Design review: a minibinder against a DUF3168 domain-containing protein

The starting design was a 77-residue helical minibinder that laid its first and third helices across strands of its target, a DUF3168 domain-containing protein.

Target sequence: MTDLIKYVDKFLKDIFEPYEADVYYQEADKEVIKLPYVVYDSQSDAISRVREDFVFTVHIWGHEADILIRDEASQKIKDYIKDGTLKTQCVPMTIAVDFIGRSDVPVEDQQIRVKEVRFRVRYYDM

Starting design: QNMNELFQEILDANPENAARAAARFILANGLLEEDADYQHIVKMVRANYSEKRGIEYDDVSDEQIEQMIRDEAKKLQ

Folding the sequences together gives this model.
Amino acid sequence: MTDLIKYVDKFLKDIFEPYEADVYYQEADKEVIKLPYVVYDSQSDAISRVREDFVFTVHIWGHEADILIRDEASQKIKDYIKDGTLKTQCVPMTIAVDFIGRSDVPVEDQQIRVKEVRFRVRYYDM
Amino acid sequence: QNMNELFQEILDANPENAARAAARFILANGLLEEDADYQHIVKMVRANYSEKRGIEYDDVSDEQIEQMIRDEAKKLQ
């Protein structure tokens, strides 16, 4: 796990703590899983010798009745990316952060709702 | 303006505007060439120049970038 993923993990956990939602990297613990919960992952591409782009995909799982949690938390992620909160947490790393988007993910169980949030971190190692 | 906002501005700009943004920040904050923040800004402008011009990062010199920043600073004064 890179230092960047450590900082993004803390960033997400801080956002979701007020909702008592557990945040999991890559896969949730099915033995103790409880709605709402969050699973996120990343994919990276080496853009150049000095630049690597990380795209983070965040899935917010909740009961249909918990719509405000998904909407509020997704907006916090966007707002904190735009105001520089994640960058401030990542000092001294050299990064730029871009919000990509959010969408609803269809699932078979109509009592379950999943919201996807995606953002990019342009990481520079010079 | 803080360093994080500056880096985003630099990386999103063409090379001339990136150098100008760097120069503006350096002047506003009284950064000297030996300051770690100054050198960090030089490397960010260098990375942007490399990407926007299609030149390998290692083939762009810090000195070239420092001169671009100095030239923009003169225009702001």

On binder helix 1, Phe7 rested on target Thr94, Leu11 lay against target Ala96 and Tyr124, and Asp12 formed a salt bridge with target Arg122. Helix 3 covered target Thr94, Tyr124 and Met126, while binder Glu51 and Asp58 paired with target Arg51 and Arg49. All structures and binding effects described here were computed, not measured.

1. In the Gln8→Thr + Met44→Leu + Glu51→Ala variant, the predicted interaction was greatly weakened. No reliable pose emerged. Gln8 had hydrogen-bonded to target Lys87, Asp98 and the Val97 backbone, Met44 had touched target Thr94, Tyr124 and Met126, and Glu51 had engaged target Arg51 and Tyr124. Shorter side chains may have fallen short of these partners.

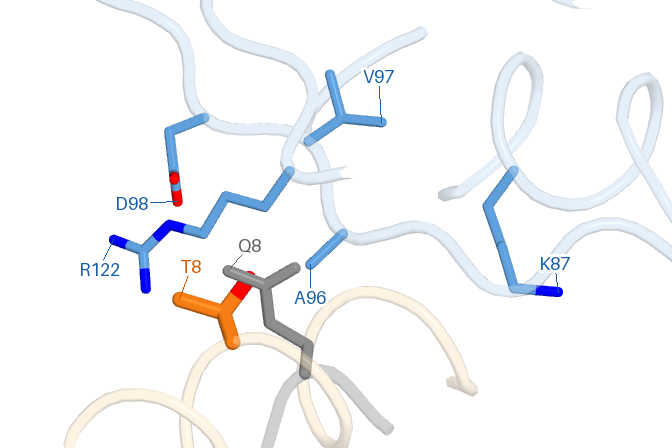
Gln8→Thr near target Lys87, Val97 and Asp98, with the old side chain gray, the new one orange and target residues blue. These views use one predicted model apiece and draw its polar contacts as dashes; some don't hold up in repeat predictions, and the text doesn't count them.

2. Introducing Leu11→His into the binder sharply lowered its predicted affinity. The complex could not be modelled with confidence. Leucine had covered target Ala96 and Tyr124, a largely nonpolar patch that probably suited a rigid, polar ring poorly.

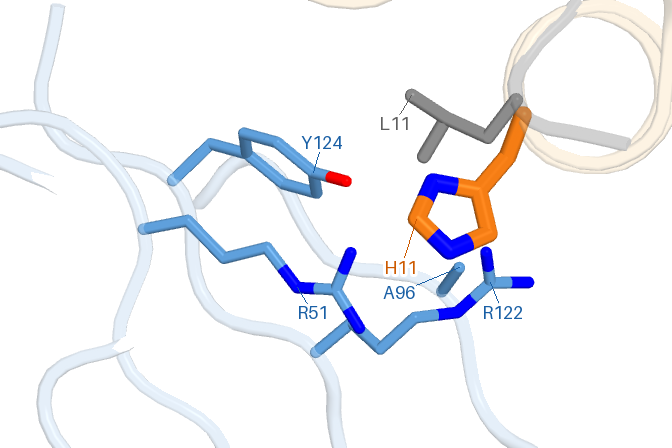
Leu11→His, laid onto the earlier pose, near target Ala96, Arg122 and Tyr124.

3. Relative to the incumbent, still the starting design, Phe7→Leu + Asp12→Glu made the modelled interaction far weaker. Leu7 only grazed target Lys87 and Thr94. Glu12 kept the salt bridge to target Arg122, but binder Gln8 lost its hydrogen bond to the target Val97 backbone. Thinner packing or the longer acid may have unsettled helix 1.

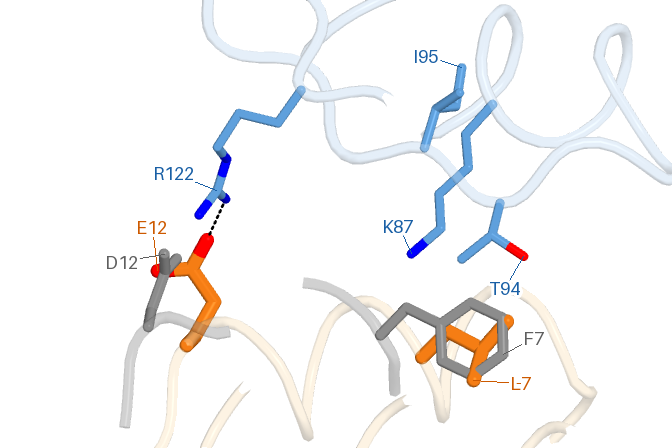
Phe7→Leu + Asp12→Glu with target Lys87, Thr94, Ile95 and Arg122.

4. In the Phe7→Met variant, the predicted interaction was strengthened. Met7 kept the contact with target Thr94 and also reached Ile95, although binder Met44 came away from target Met126. A flexible nonpolar chain plausibly followed the strand surface better than a flat ring. This variant became the incumbent.

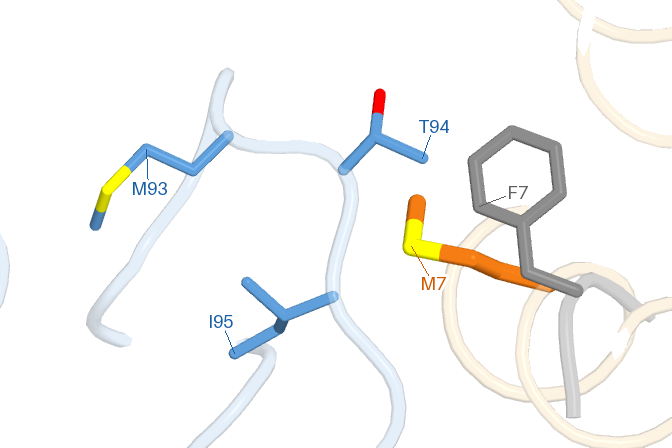
Phe7→Met with target Met93, Thr94 and Ile95.

5. Introducing Leu11→Tyr + Lys43→Ile + Tyr57→Val greatly lowered the expected affinity. The binder's placement became uncertain. Leu11 had sat on target Ala96 and Tyr124, Lys43 on target Met126, and Tyr57 on target Val50 and Met126. Tyrosine may have crowded the first site, while the shorter, branched replacements may have left the others uncovered.

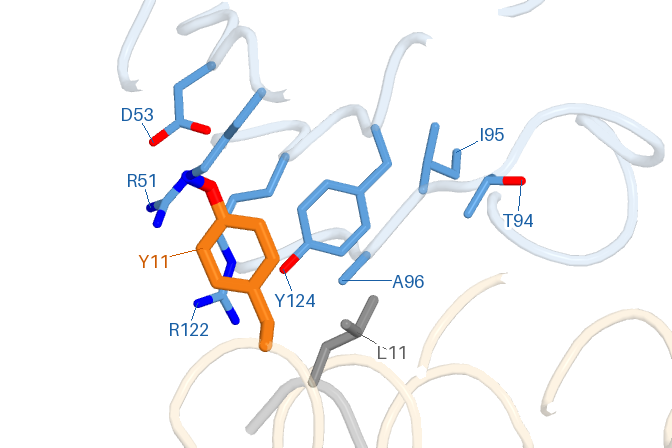
Leu11→Tyr among target residues including Ala96, Arg122 and Tyr124.

6. Relative to the incumbent, Met3→Ile + Leu11→Ala made the computed interaction stronger. Ile3 brushed target Lys87 and Thr88, where Met3 had made no lasting contact, and Ala11 lay against target Arg122 instead of Ala96 and Tyr124. The pose shifted: binder Asn2 and Asn4 gained hydrogen bonds to the target backbone at Lys82 and Val97, while Asn4 lost its bond to target Lys87 and binder Met7 left target Thr94 and Ile95. The small alanine perhaps let helix 1 resettle, but neither change was tested alone. Both were carried forward.

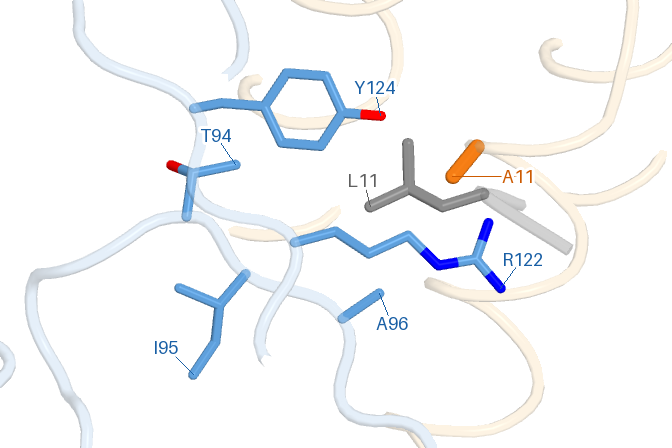
Leu11→Ala with target Thr94, Ala96, Arg122 and Tyr124.

7. In the Asn14→Glu variant, the predicted interaction was essentially preserved. Neither side chain engaged the target from this loop. Binder His40 moved from target Val91 to Met93 and Thr94, and binder Met44 reached target Ile95, without evident benefit. The change was not kept.

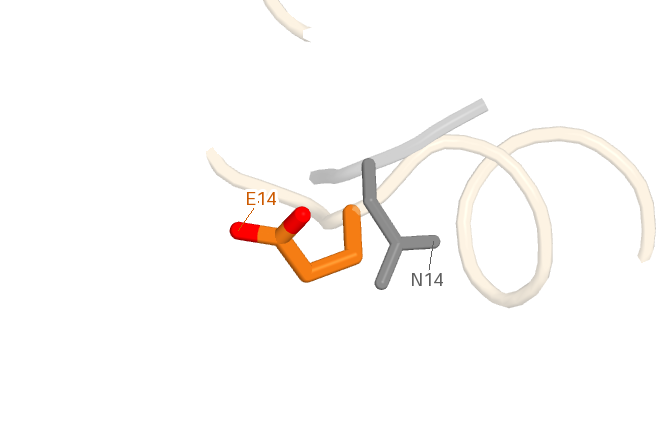
Asn14→Glu, with no target residue close enough to draw.

8. Introducing Glu5→Asp + Ile26→Leu + His40→Lys raised the predicted affinity. His40 had leaned on target Val91 and Pro92, whereas Lys40 lay against target Thr94, presumably through its long hydrocarbon stem. Position 5 traded a glancing contact with target Lys82 for one with Lys87, and position 26 stayed outside the interface. As the pose shifted again, binder Met7 regained target Thr94, binder Gln8 met target Ala96, and the binder's Ala11 backbone hydrogen-bonded to target Arg122. These gains may have outweighed losing the recent contacts of binder Asn2 and Asn4. All three changes entered the incumbent, their separate contributions unknown.

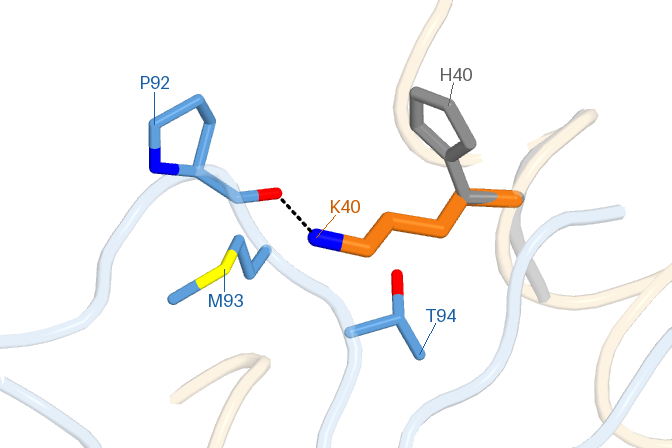
His40→Lys, with the old binder laid onto the new pose, near target Pro92, Met93 and Thr94.

9. Against the incumbent, Asp5→Glu + Met7→Phe + Lys40→Phe made the modelled interaction much weaker. Glu5 skimmed target Lys82, Phe7 spread over target Lys87, Thr94 and Ala96, and position 40 left target Thr94 for Pro92. Binder Met44 and Glu51 lost their packing against target Met126 and Arg51, suggesting that the rings were accommodated at the expense of helix 3.

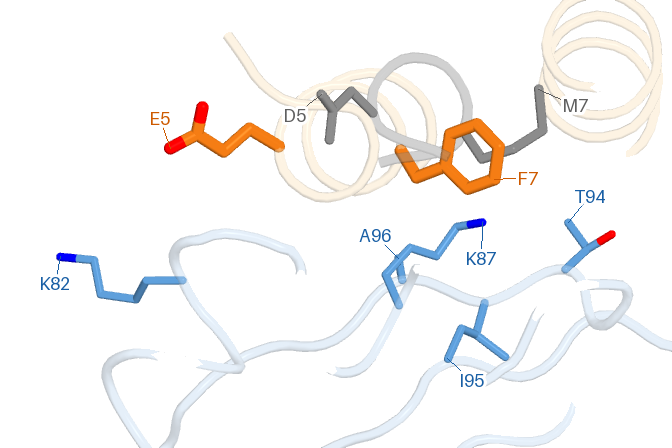
Met7→Phe + Asp5→Glu with target Lys82, Lys87, Thr94 and Ala96.

10. In the Pro15→Val variant, the predicted interaction was severely weakened. No dependable pose was found, yet Pro15 had made no steady contact with the target, so the contacts did not explain the loss. Proline may have helped set the turn into binder helix 2.

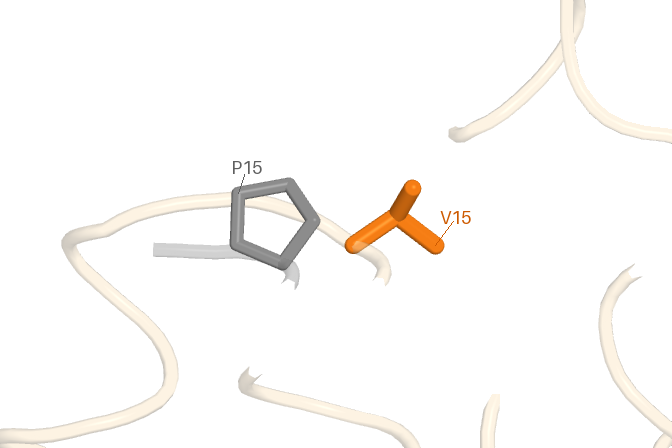
Pro15→Val, laid onto the earlier pose, with no target residue nearby.

11. Introducing Ala11→Lys + Asp12→Asn steeply lowered the computed affinity. The binding mode was left unresolved. Both original residues had held target Arg122, Ala11 through its backbone and Asp12 through its charge. Removing the acid and adding a cation beside that arginine was probably unfavorable, even though Asp12 had sat near the like charge of target Asp98.

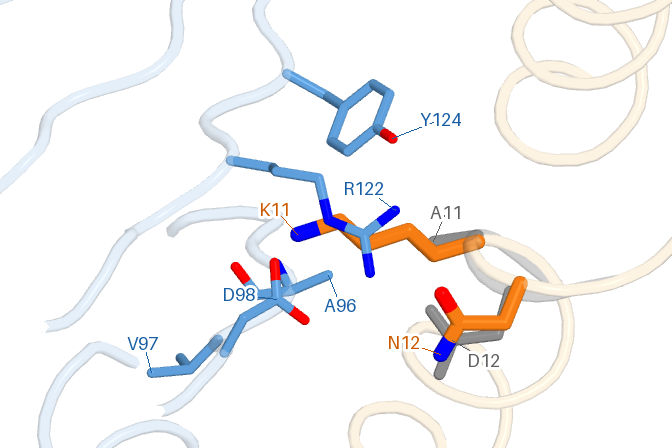
Ala11→Lys + Asp12→Asn, laid onto the earlier pose, near target Asp98, Arg122 and Tyr124.

12. Relative to the incumbent, Asn17→Asp + Met44→Phe made the predicted interaction far weaker. Position 17 remained off the interface. Phe44 kept methionine's contacts with target Tyr124 and Met126 and added Thr94, while binder Tyr57 gained target Met126. These gains did not account for the result; strain from the ring or an effect of the new charge on helix 2 was possible.

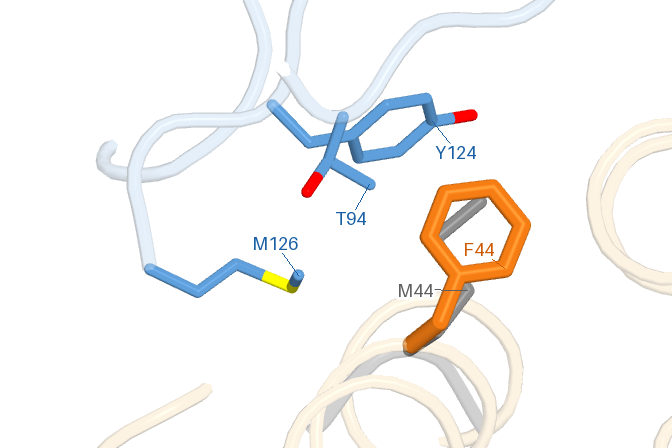
Met44→Phe with target Thr94, Tyr124 and Met126.

13. In the Lys43→Ile + Glu51→Leu variant, the modelled interaction was greatly weakened. The binder could not be placed reliably. Lys43 had lain against target Met126, and Glu51 had formed a salt bridge with target Arg51. Leucine could not replace that charge pairing, a plausible cause, although Ile43 had also appeared in variant 5 and may have contributed.

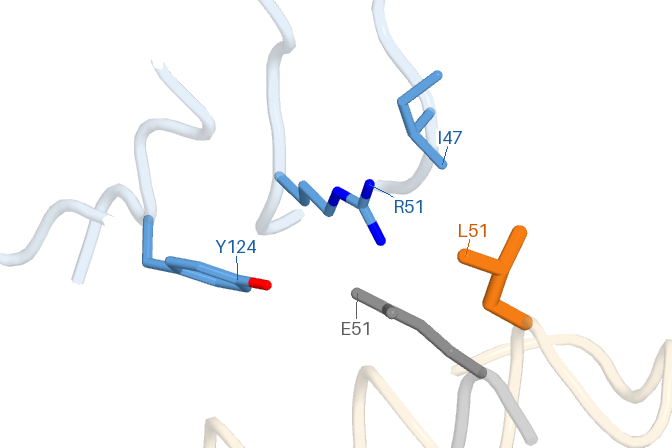
Glu51→Leu with target Ile47, Arg51 and Tyr124.

14. Introducing Leu32→Ser + Ala36→Pro left the expected affinity about the same. Neither position, one in a loop and one early in helix 3, engaged the target before or after. Proline is often tolerated near the start of a helix. The incumbent stood.

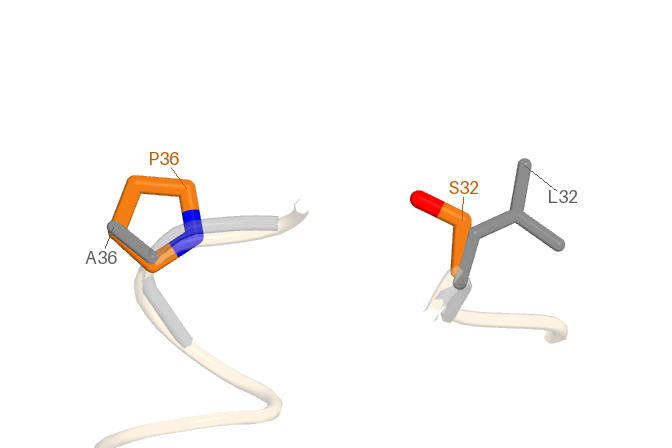
Leu32→Ser + Ala36→Pro, with no target residue in range.

15. Compared with the incumbent, Met7→Ile + Asp12→Pro + Glu51→Arg made the predicted interaction much weaker. No trustworthy pose remained. Met7 had covered target Thr94, and the two acids had paired with target Arg122 and Arg51. Proline removed one charge and may have distorted helix 1, while arginine reversed the other, probably repelling target Arg51.

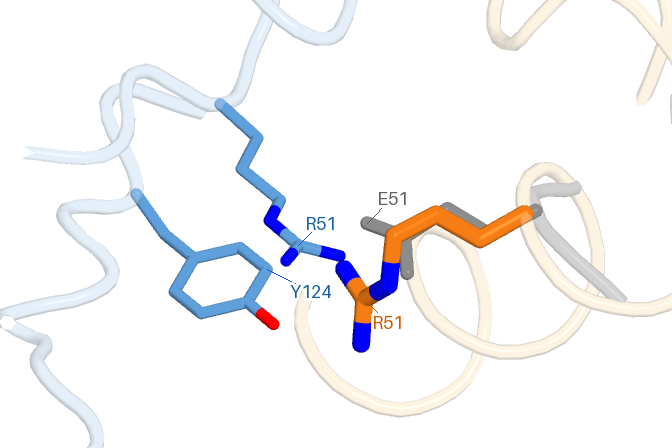
Glu51→Arg, laid onto the earlier pose, near target Arg51 and Tyr124.

16. In the Glu56→Asp variant, the computed interaction was roughly preserved. The change shortened a loop side chain while keeping its charge, and neither acid held on to the target. It was not adopted.

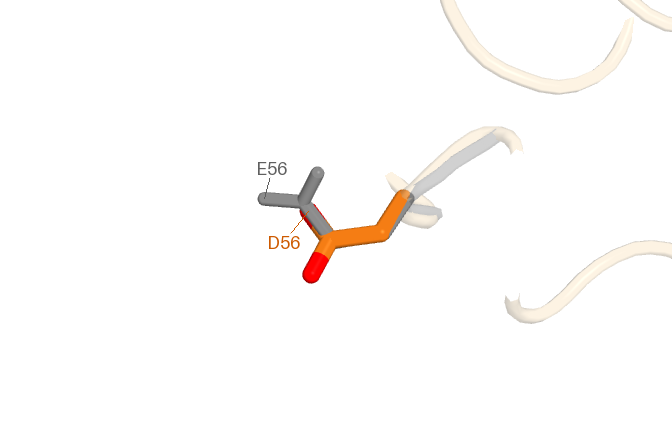
Glu56→Asp, with no target residue near enough to show.

17. Introducing Leu76→Tyr kept the predicted affinity about level. This helix 4 position made no lasting target contact with either side chain, which probably explained its tolerance. The incumbent was retained.

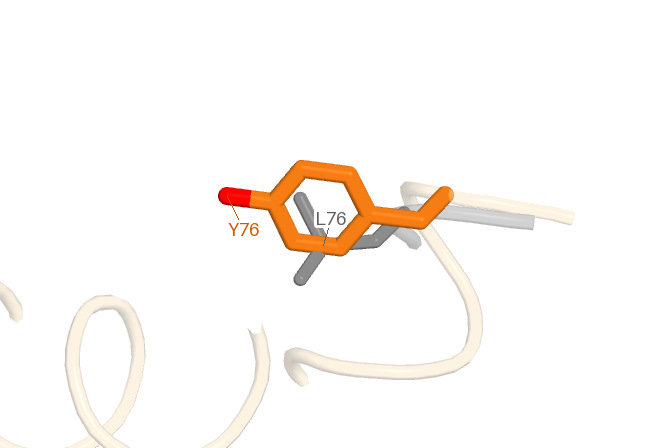
Leu76→Tyr, with no target residue close by.

The best design was variant 8, carrying Met3→Ile + Glu5→Asp + Phe7→Met + Leu11→Ala + Ile26→Leu + His40→Lys. Its predicted binding was far stronger than that of the starting design, and its interface was modelled with confidence.

Final design: QNINDLMQEIADANPENAARAAARFLLANGLLEEDADYQKIVKMVRANYSEKRGIEYDDVSDEQIEQMIRDEAKKLQ

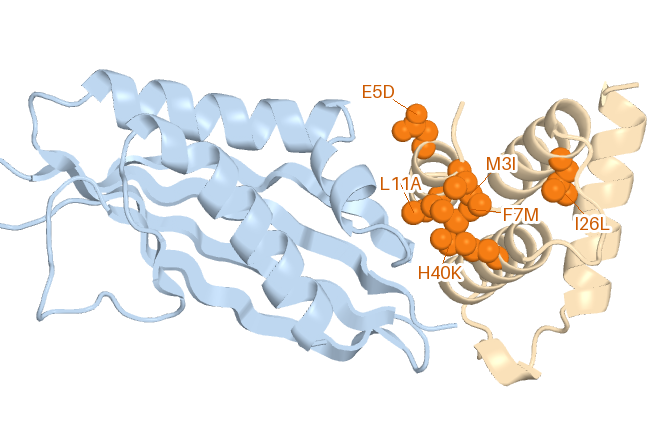
The whole final complex, with the target pale blue, the binder pale orange and side chains that differ from the start as orange spheres.

The predictions favored a binder that covered the target's strands with flexible or small side chains and met its arginines with acids. On helix 1, that meant methionine at 7 against target Thr94, the only gain traced to a single change, and glutamine at 8 reaching the target Val97 backbone. Alanine at 11 suited the site beside target Arg122. On helix 3, Lys40, Lys43, Met44 and Ala47 supplied packing over target Thr94, Tyr124 and Met126, with binder Tyr57 on target Val50. Binder Asp12, Glu51 and Asp58 paired with target Arg122, Arg51 and Arg49, although Asp58 was never varied.

The predictions disfavored histidine at binder position 11 and valine in place of binder Pro15, and preferred methionine to phenylalanine at 7. Less certainly, because the changes came in groups, they argued against tyrosine or lysine at 11, branched residues at 7 or 43, phenylalanine at 40, and replacing binder Gln8, Asp12, Met44 or Glu51. Extra contacts alone did not ensure stronger predicted binding.